# A helical minibinder against RsbW

The starting design was a 64-residue minibinder that laid two helices and their connecting loop against a helical face of its target, RsbW.

Target sequence: MPLPQITPLQVPSSLDSLAKVLSWFDQLYQSFIPKSVWLRCQLALAEGFTNAVRHAHKGLSSDLQIDLEVTVLEQQVEIRIWDFGSPFDLMKQIKDLPTDIDHHSGGGRGLKLMRDIADYLSYEQEEDGRNCLLIVKQFSTDY

Starting binder: MSEREEIIEEYREAEILLEFATMMLEKAMKQFGDGDYEDIIEFLKDRIAEIDEEIREYKRELRR

Co-folded model of the target and the binder:
Amino acid sequence: MPLPQITPLQVPSSLDSLAKVLSWFDQLYQSFIPKSVWLRCQLALAEGFTNAVRHAHKGLSSDLQIDLEVTVLEQQVEIRIWDFGSPFDLMKQIKDLPTDIDHHSGGGRGLKLMRDIADYLSYEQEEDGRNCLLIVKQFSTDY
Amino acid sequence: MSEREEIIEEYREAEILLEFATMMLEKAMKQFGDGDYEDIIEFLKDRIAEIDEEIREYKRELRR
Repeated sequence: MPLPQITPLQVPSSLDSLAKVLSWFDQLYQSFIPKSVWLRCQLALAEGFTNAVRHAHKGLSSDLQIDLEVTVLEQQVEIRIWDFGSPFDLMKQIKDLPTDIDHHSGGGRGLKLMRDIADYLSYEQEEDGRNCLLIVKQFSTDY
Repeated sequence: MSEREEIIEEYREAEILLEFATMMLEKAMKQFGDGDYEDIIEFLKDRIAEIDEEIREYKRELRR
């Protein structure tokens, strides 16, 4: 199987899409990847996708599409999730995260989960106006 | 969208998230023999408990 393996998916901006996204991700698994790493990446993907739907697109039509891309390399997995949220709204959500996030702030706990999982995490607006969440998880055979 | 309609949608979404957290916990527990899943299992159990409490709160709000 040639690397890098780059696999896109596009789904409606709805949590109803979550099952398809996670099933799609599982189909990309390759046996050289530690299963714990893959499960952690799947958790991060679920939280990143949920953030795009519930926070970035809050109040927007579920007809909007979310683009996803997974890149598998020999020693890392990269997950990209594009959304159309306002970067100002997202920056406000990050700044306004309560110190107590155990109620109704699943997006805030998800961001902390993604930061805990990822070796590299970024969220940046691109020239076309979309935001791209990038989650990178590195792995090795020396566990 | 009204306040009540927002709560109904958040409840529906919480149920979806509960289903996936439960499925992921089952998956992690099936693979526990690799010895590298304890932090994931604790996280998922805590997440499920949090979502369960959110669902109970939404139900109380919708009965008002």

On the first helix, I16, L17, F20 and M24 covered a leucine-rich strip including target L15, L18, L22 and L43, flanked by salt bridges from R12, E13 and K27. The loop's Y37 rested on target S36 and L39. On the second helix, D39, R47 and E50 paired with target R40, E47 and R109, respectively.

All structures and outcomes here were computed, and none was confirmed by experiment. Swaps always refer to binder residues.

## The loop and the charged rim

Trial 1, A28->I/Y37->P, replaced an alanine that grazed target L39 and a tyrosine hydrogen-bonded to the backbone of target S36. Predicted affinity fell sharply. I28 found no steady partner and P37 only brushed target R40. Proline probably lacked the reach to hold the loop in place.

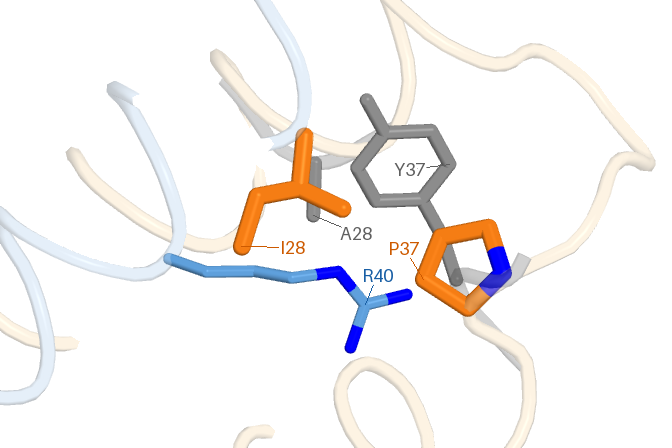
Y37->P and A28->I near target R40, with the old binder overlaid on the new pose, old side chains gray, new ones orange and target residues blue. Here and below, any dashes link polar atoms that lie close in one sampled model; the text follows the consensus of the predictions, so the two can differ.

Trial 2, K27->W/R47->N/E50->R, changed the salt-bridge partners of target D26, E47 and R109. The predicted effect was strongly negative. The variant could not be placed reliably, so lost charge complementarity remained only a plausible cause.

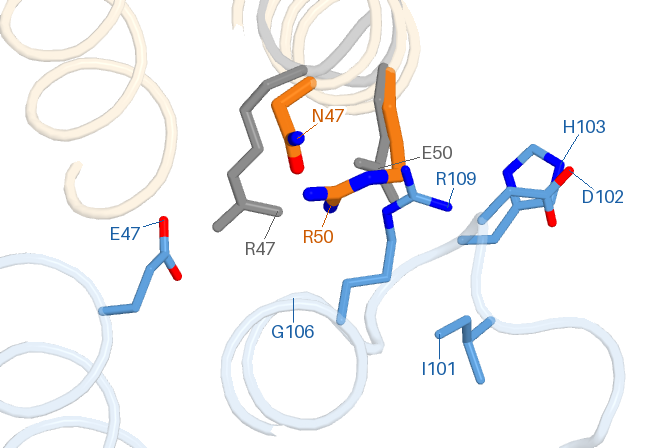
E50->R and R47->N, overlaid on the baseline pose near target E47 and R109.

In trial 3, D36->Q/Y37->F/R47->N altered two loop residues lying on target S36 and the partner of target E47. It was predicted to be harmful. F37 still met target S36 but had no hydroxyl to bond with, and neutral N47 lost the salt bridge. Either loss could have mattered.

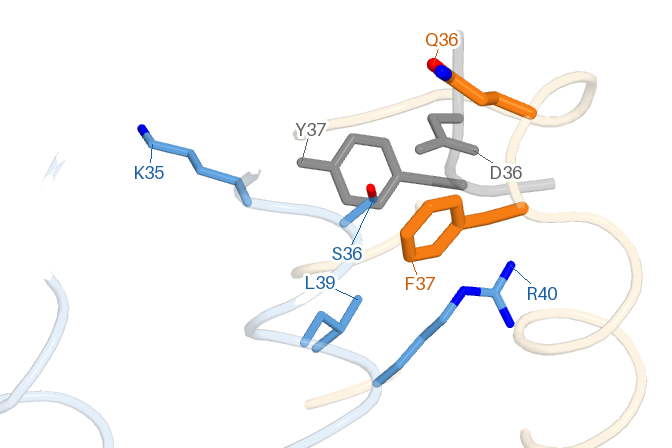
Y37->F and D36->Q beside target S36, L39 and R40.

## The hydrophobic strip

Trial 4 made E10->M/M24->F, where E10 had skimmed target R54 and M24 had lain against target Q42 and L43. Predicted affinity rose, and this became the baseline. M10 made no lasting contact, whereas F24 kept the methionine's partners and added target L22, L39 and A46. The ring probably filled this nonpolar hollow better, though the swaps were not tested separately.

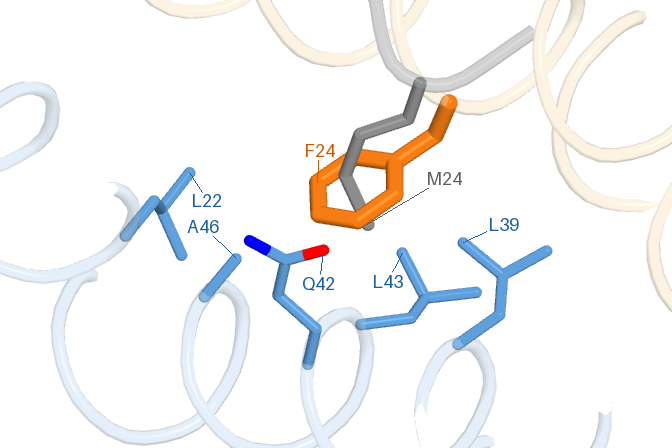
M24->F among target L22, L39, Q42, L43 and A46.

Trial 5, F20->V/F32->R/E42->D, changed a ring covering target L18, A19 and L22, plus two residues without steady target contacts. The predicted effect was positive, and all three swaps joined the baseline. V20 still touched target L18 and L22, and binder I16 gained contact with target D16. A smaller side chain may have fitted better beside binder F24, but the contacts did not clearly explain the gain.

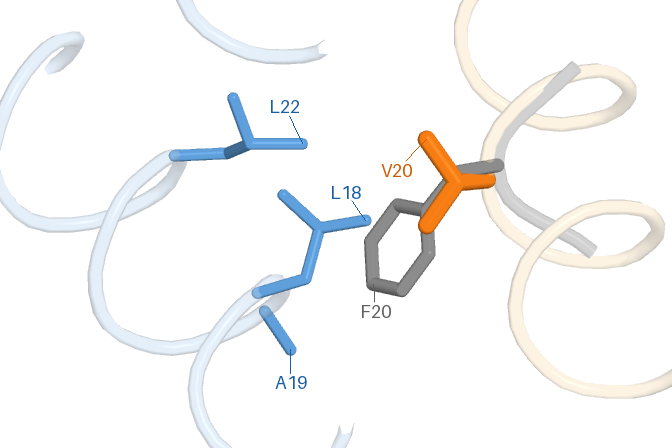
F20->V against target L18, A19 and L22.

In trial 6, E13->D/F24->Y shortened the partner of target R54 and added a hydroxyl to the ring in the hollow. The pair was predicted to be very harmful. D13 lost the salt bridge, Y24 lost target A46, and binder R12 parted from target D16. Aspartate was probably too short, and the hydroxyl may have been costly to bury.

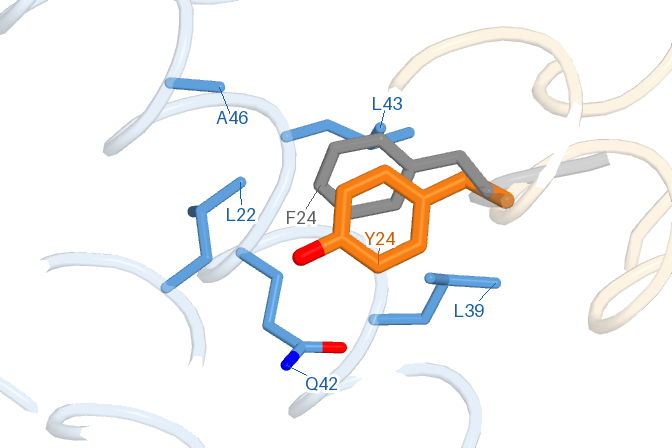
F24->Y among target L22, L39, Q42, L43 and A46.

## Polar contacts around the strip

Trial 7, E13->D/R32->Y/E50->Q, changed the glutamates paired with target R54 and R109, along with an unengaged arginine. Predicted affinity dropped steeply. D13 again missed target R54, Q50 traded its salt bridge for a hydrogen bond, and Y32 stayed free. Weaker attraction to both target arginines was the likely cause.

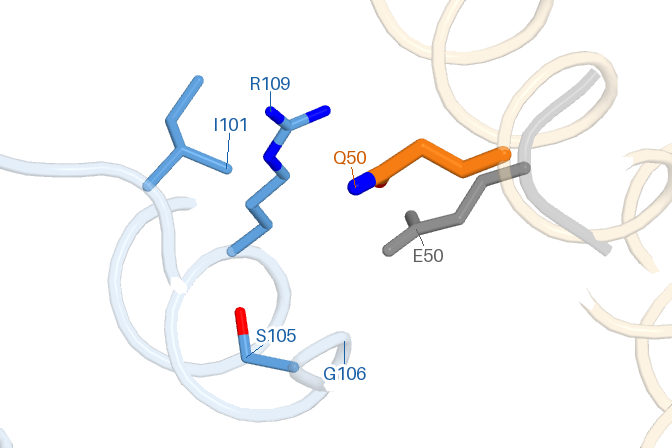
E50->Q near target G106 and R109.

Trial 8 applied R12->W/Y37->Q/R47->I to the partners of target D16, S36 and E47. The predicted effect was heavily negative. In a shifted pose, W12 had no steady partner, Q37 made only glancing contacts and I47 met target L113. New contacts elsewhere apparently could not replace the lost polar pairs.

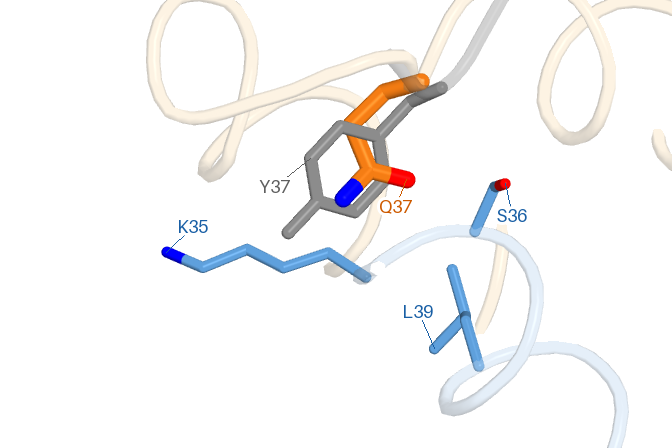
Y37->Q near target K35, S36 and L39, with the old binder overlaid on the new pose.

Trial 9 was I16->V/K27->A/D36->E. I16 had touched target L15 and D16, K27 had engaged target D26, L39 and Q42, and D36 had made a backbone hydrogen bond with target R40. Predicted affinity fell far, and no dependable pose emerged. Alanine's inability to replace the lysine's polar bonds was one possible reason.

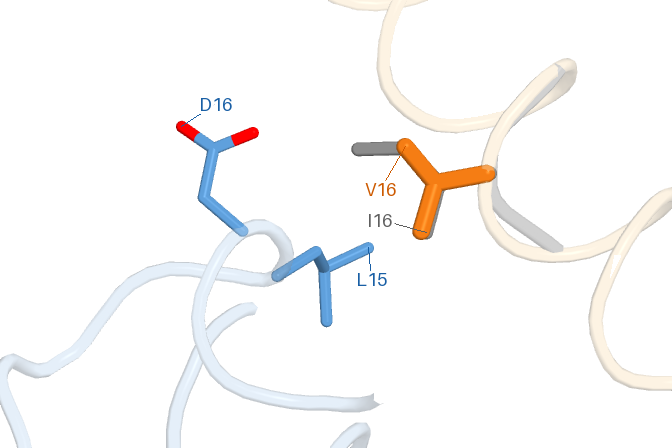
I16->V, overlaid on the baseline pose beside target L15 and D16.

In trial 10, Q31->K/Y37->F/D39->E changed a glutamine skirting target K35, S36 and L39, the tyrosine bonded to target S36, and the partner of target R40. These swaps were predicted to be highly harmful. F37 kept its packing without the hydrogen bond, and E39 lost the salt bridge, suggesting that similar shape and charge were not enough here.

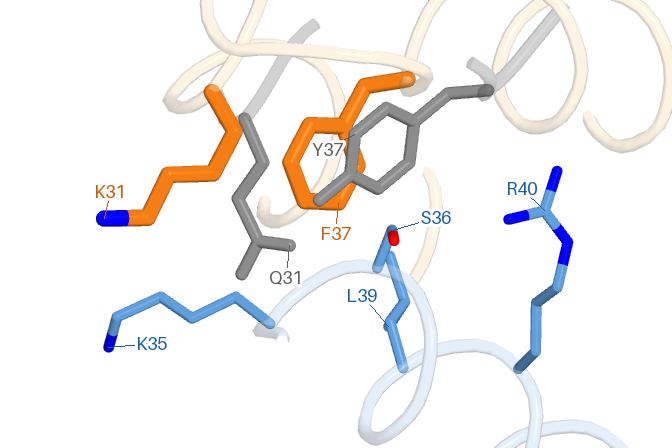
Y37->F and Q31->K beside target K35, S36, L39 and R40.

Trial 11, L17->H/K27->G/Y37->F, replaced residues contacting target L15, D26 and S36, respectively. A large fall in predicted affinity followed. H17 moved to target T50, G27 lost the lysine's contacts, and binder E13 lost its bridge to target R54. Those losses probably compounded the missing tyrosine hydroxyl, and glycine may also have loosened the helix.

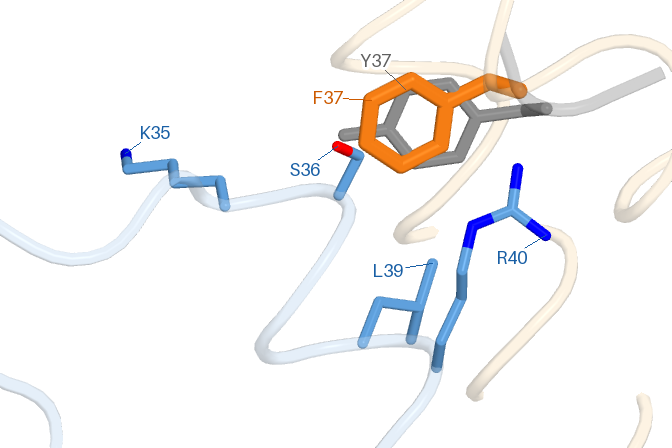
Y37->F beside target K35, S36, L39 and R40.

## The first helix near target L15 and R54

Trial 12, M10->E/E13->R, restored glutamate at an unengaged position and reversed the charge paired with target R54. The predicted effect was strongly negative. E10 took over the salt bridge, but R13 also lay near target R54, and the binder shifted. Repulsion between the arginines was a likely cause.

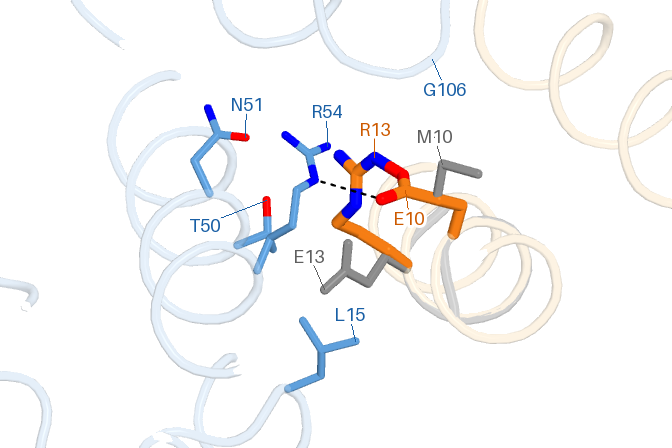
E13->R and M10->E near target L15, T50 and R54, with the old binder overlaid on the new pose.

In trial 13, E13->Q/A28->G/Y37->I changed the partner of target R54, an alanine grazing target L39 and the tyrosine on target S36 and L39. Predicted affinity fell substantially. Q13 retained target L15 without the salt bridge, and I37 touched target S36 without the hydrogen bond. Packing alone seemed insufficient.

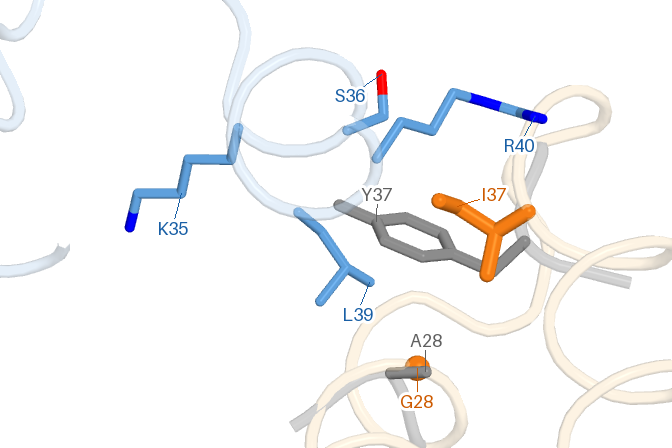
Y37->I and A28->G near target S36 and L39.

Trial 14, A14->Y/V20->Y/Y37->N, replaced an unengaged alanine, the valine on target L18 and L22, and the tyrosine bonded to target S36. It was predicted to be very harmful. Y14 found no partner and Y20 regained target A19, but N37 scarcely reached target S36, and binder L17 and I40 lost packing. Crowding at position 20 or the weakened loop contact could have been responsible.

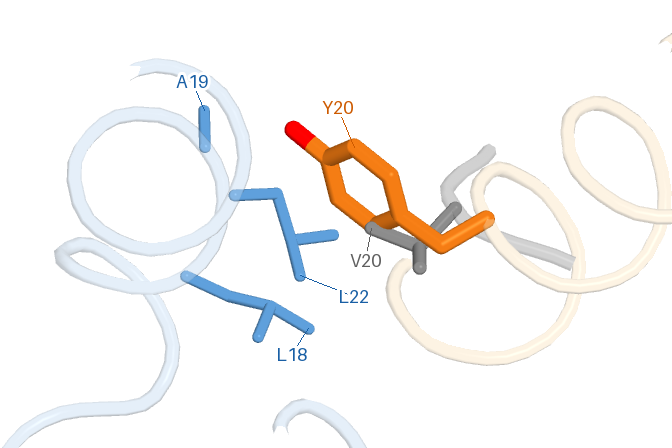
V20->Y against target L18, A19 and L22.

Trial 15, E13->Q/I16->R/L17->H, altered three residues around target L15, including the partner of target R54. Predicted affinity dropped sharply. All three still touched target L15, but the salt bridge was gone, and more polar side chains probably made a poorer cover for leucine.

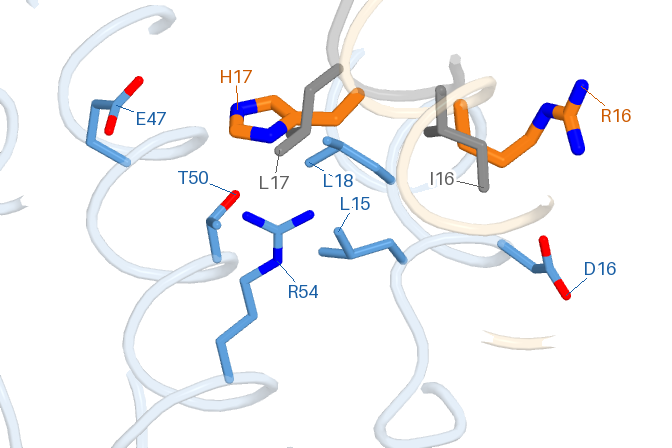
L17->H and I16->R near target L15, D16 and T50.

## Contacts along both helices

Trial 16 was R12->H/F43->N/E50->D. R12 and E50 had paired with target D16 and R109, while F43 had rested on target L43, R109 and L113. The set was predicted to be harmless but no real help, so the baseline stayed. H12 hydrogen-bonded to target D16, N43 bonded to the backbone of target R109, and binder D50 and D46 both formed salt bridges with that arginine. These bonds may have offset the lost ring.

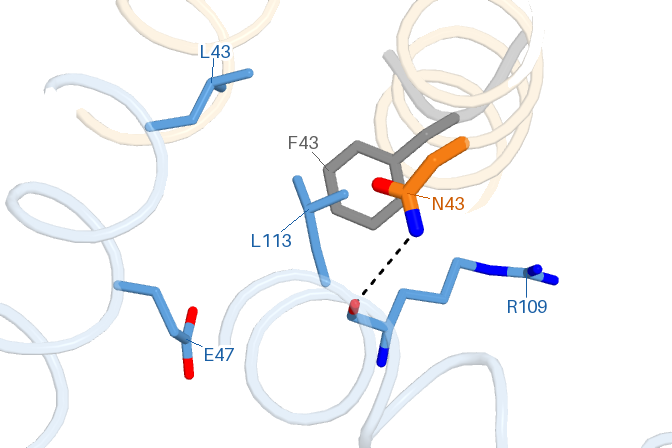
F43->N among target L43, E47, R109 and L113.

In trial 17, M10->F/E13->V replaced an unengaged methionine and the glutamate contacting target L15 and R54. The predicted effect was severely negative. The binder's placement was uncertain, although valine's inability to pair with arginine fitted the earlier results at position 13.

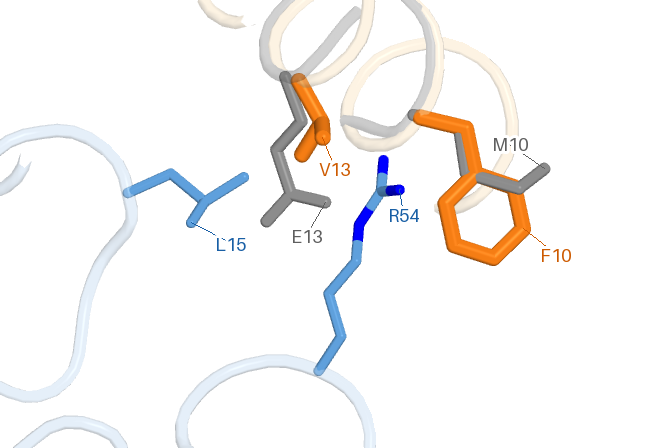
E13->V and M10->F, overlaid on the baseline pose near target L15 and R54.

Trial 18, I16->F/L17->Y/K27->Y, put rings in place of two residues on target L15 and the lysine paired with target D26. Predicted affinity fell steeply. F16 and Y17 reached target T50 and R54, and Y27 hydrogen-bonded to target D26. However, the pose shifted, separating binder R12 from target D16 and binder V20 from target L22. The added bulk probably disturbed the existing fit.

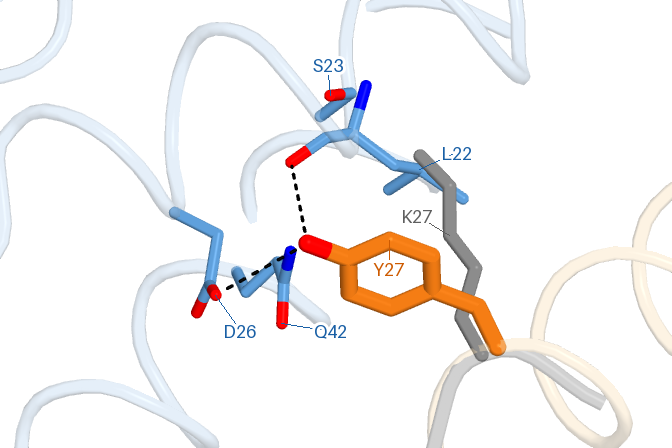
K27->Y near target L22, S23, D26 and Q42, with the old binder overlaid on the new pose.

## The whole interface

The best design came from trial 5 and carried E10->M/F20->V/M24->F/F32->R/E42->D. Its predicted affinity was far above that of the start, and its interface was modelled with confidence.

Final binder: MSEREEIIEMYREAEILLEVATMFLEKAMKQRGDGDYEDIIDFLKDRIAEIDEEIREYKRELRR

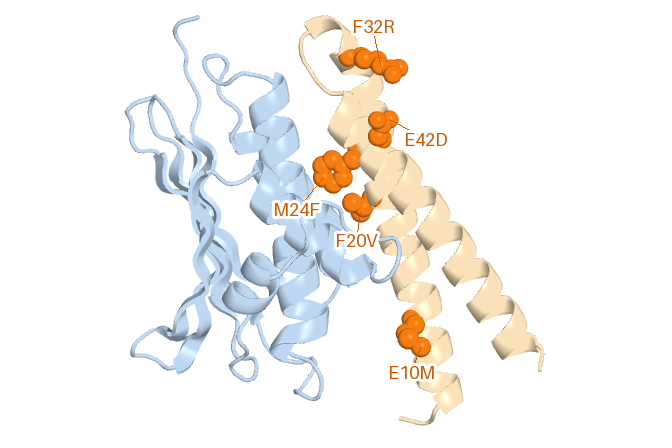
The final complex, with RsbW pale blue, the binder pale orange and side chains that differ from the start as orange spheres.

Because every trial combined swaps, preferences at single positions remained inferences. The predictions favored a nonpolar center on the binder: phenylalanine at 24 among target L22, L39, L43 and A46, compact valine at 20, and aliphatic residues at 16 and 17 over target L15.

Around it, they favored glutamate at 13 for target R54, lysine at 27 for target D26 and Q42, and tyrosine at 37 for the backbone of target S36. Less evidence supported binder D39 and R47 opposite target R40 and E47. Positions 12, 43 and 50 tolerated a joint change that offered hydrogen bonds and kept an acid near target R109. The predictions disfavored shortening, neutralizing or reversing the charge at 13, removing the tyrosine at 37 or the lysine at 27, and crowding the binder's nonpolar center with polar side chains or further rings.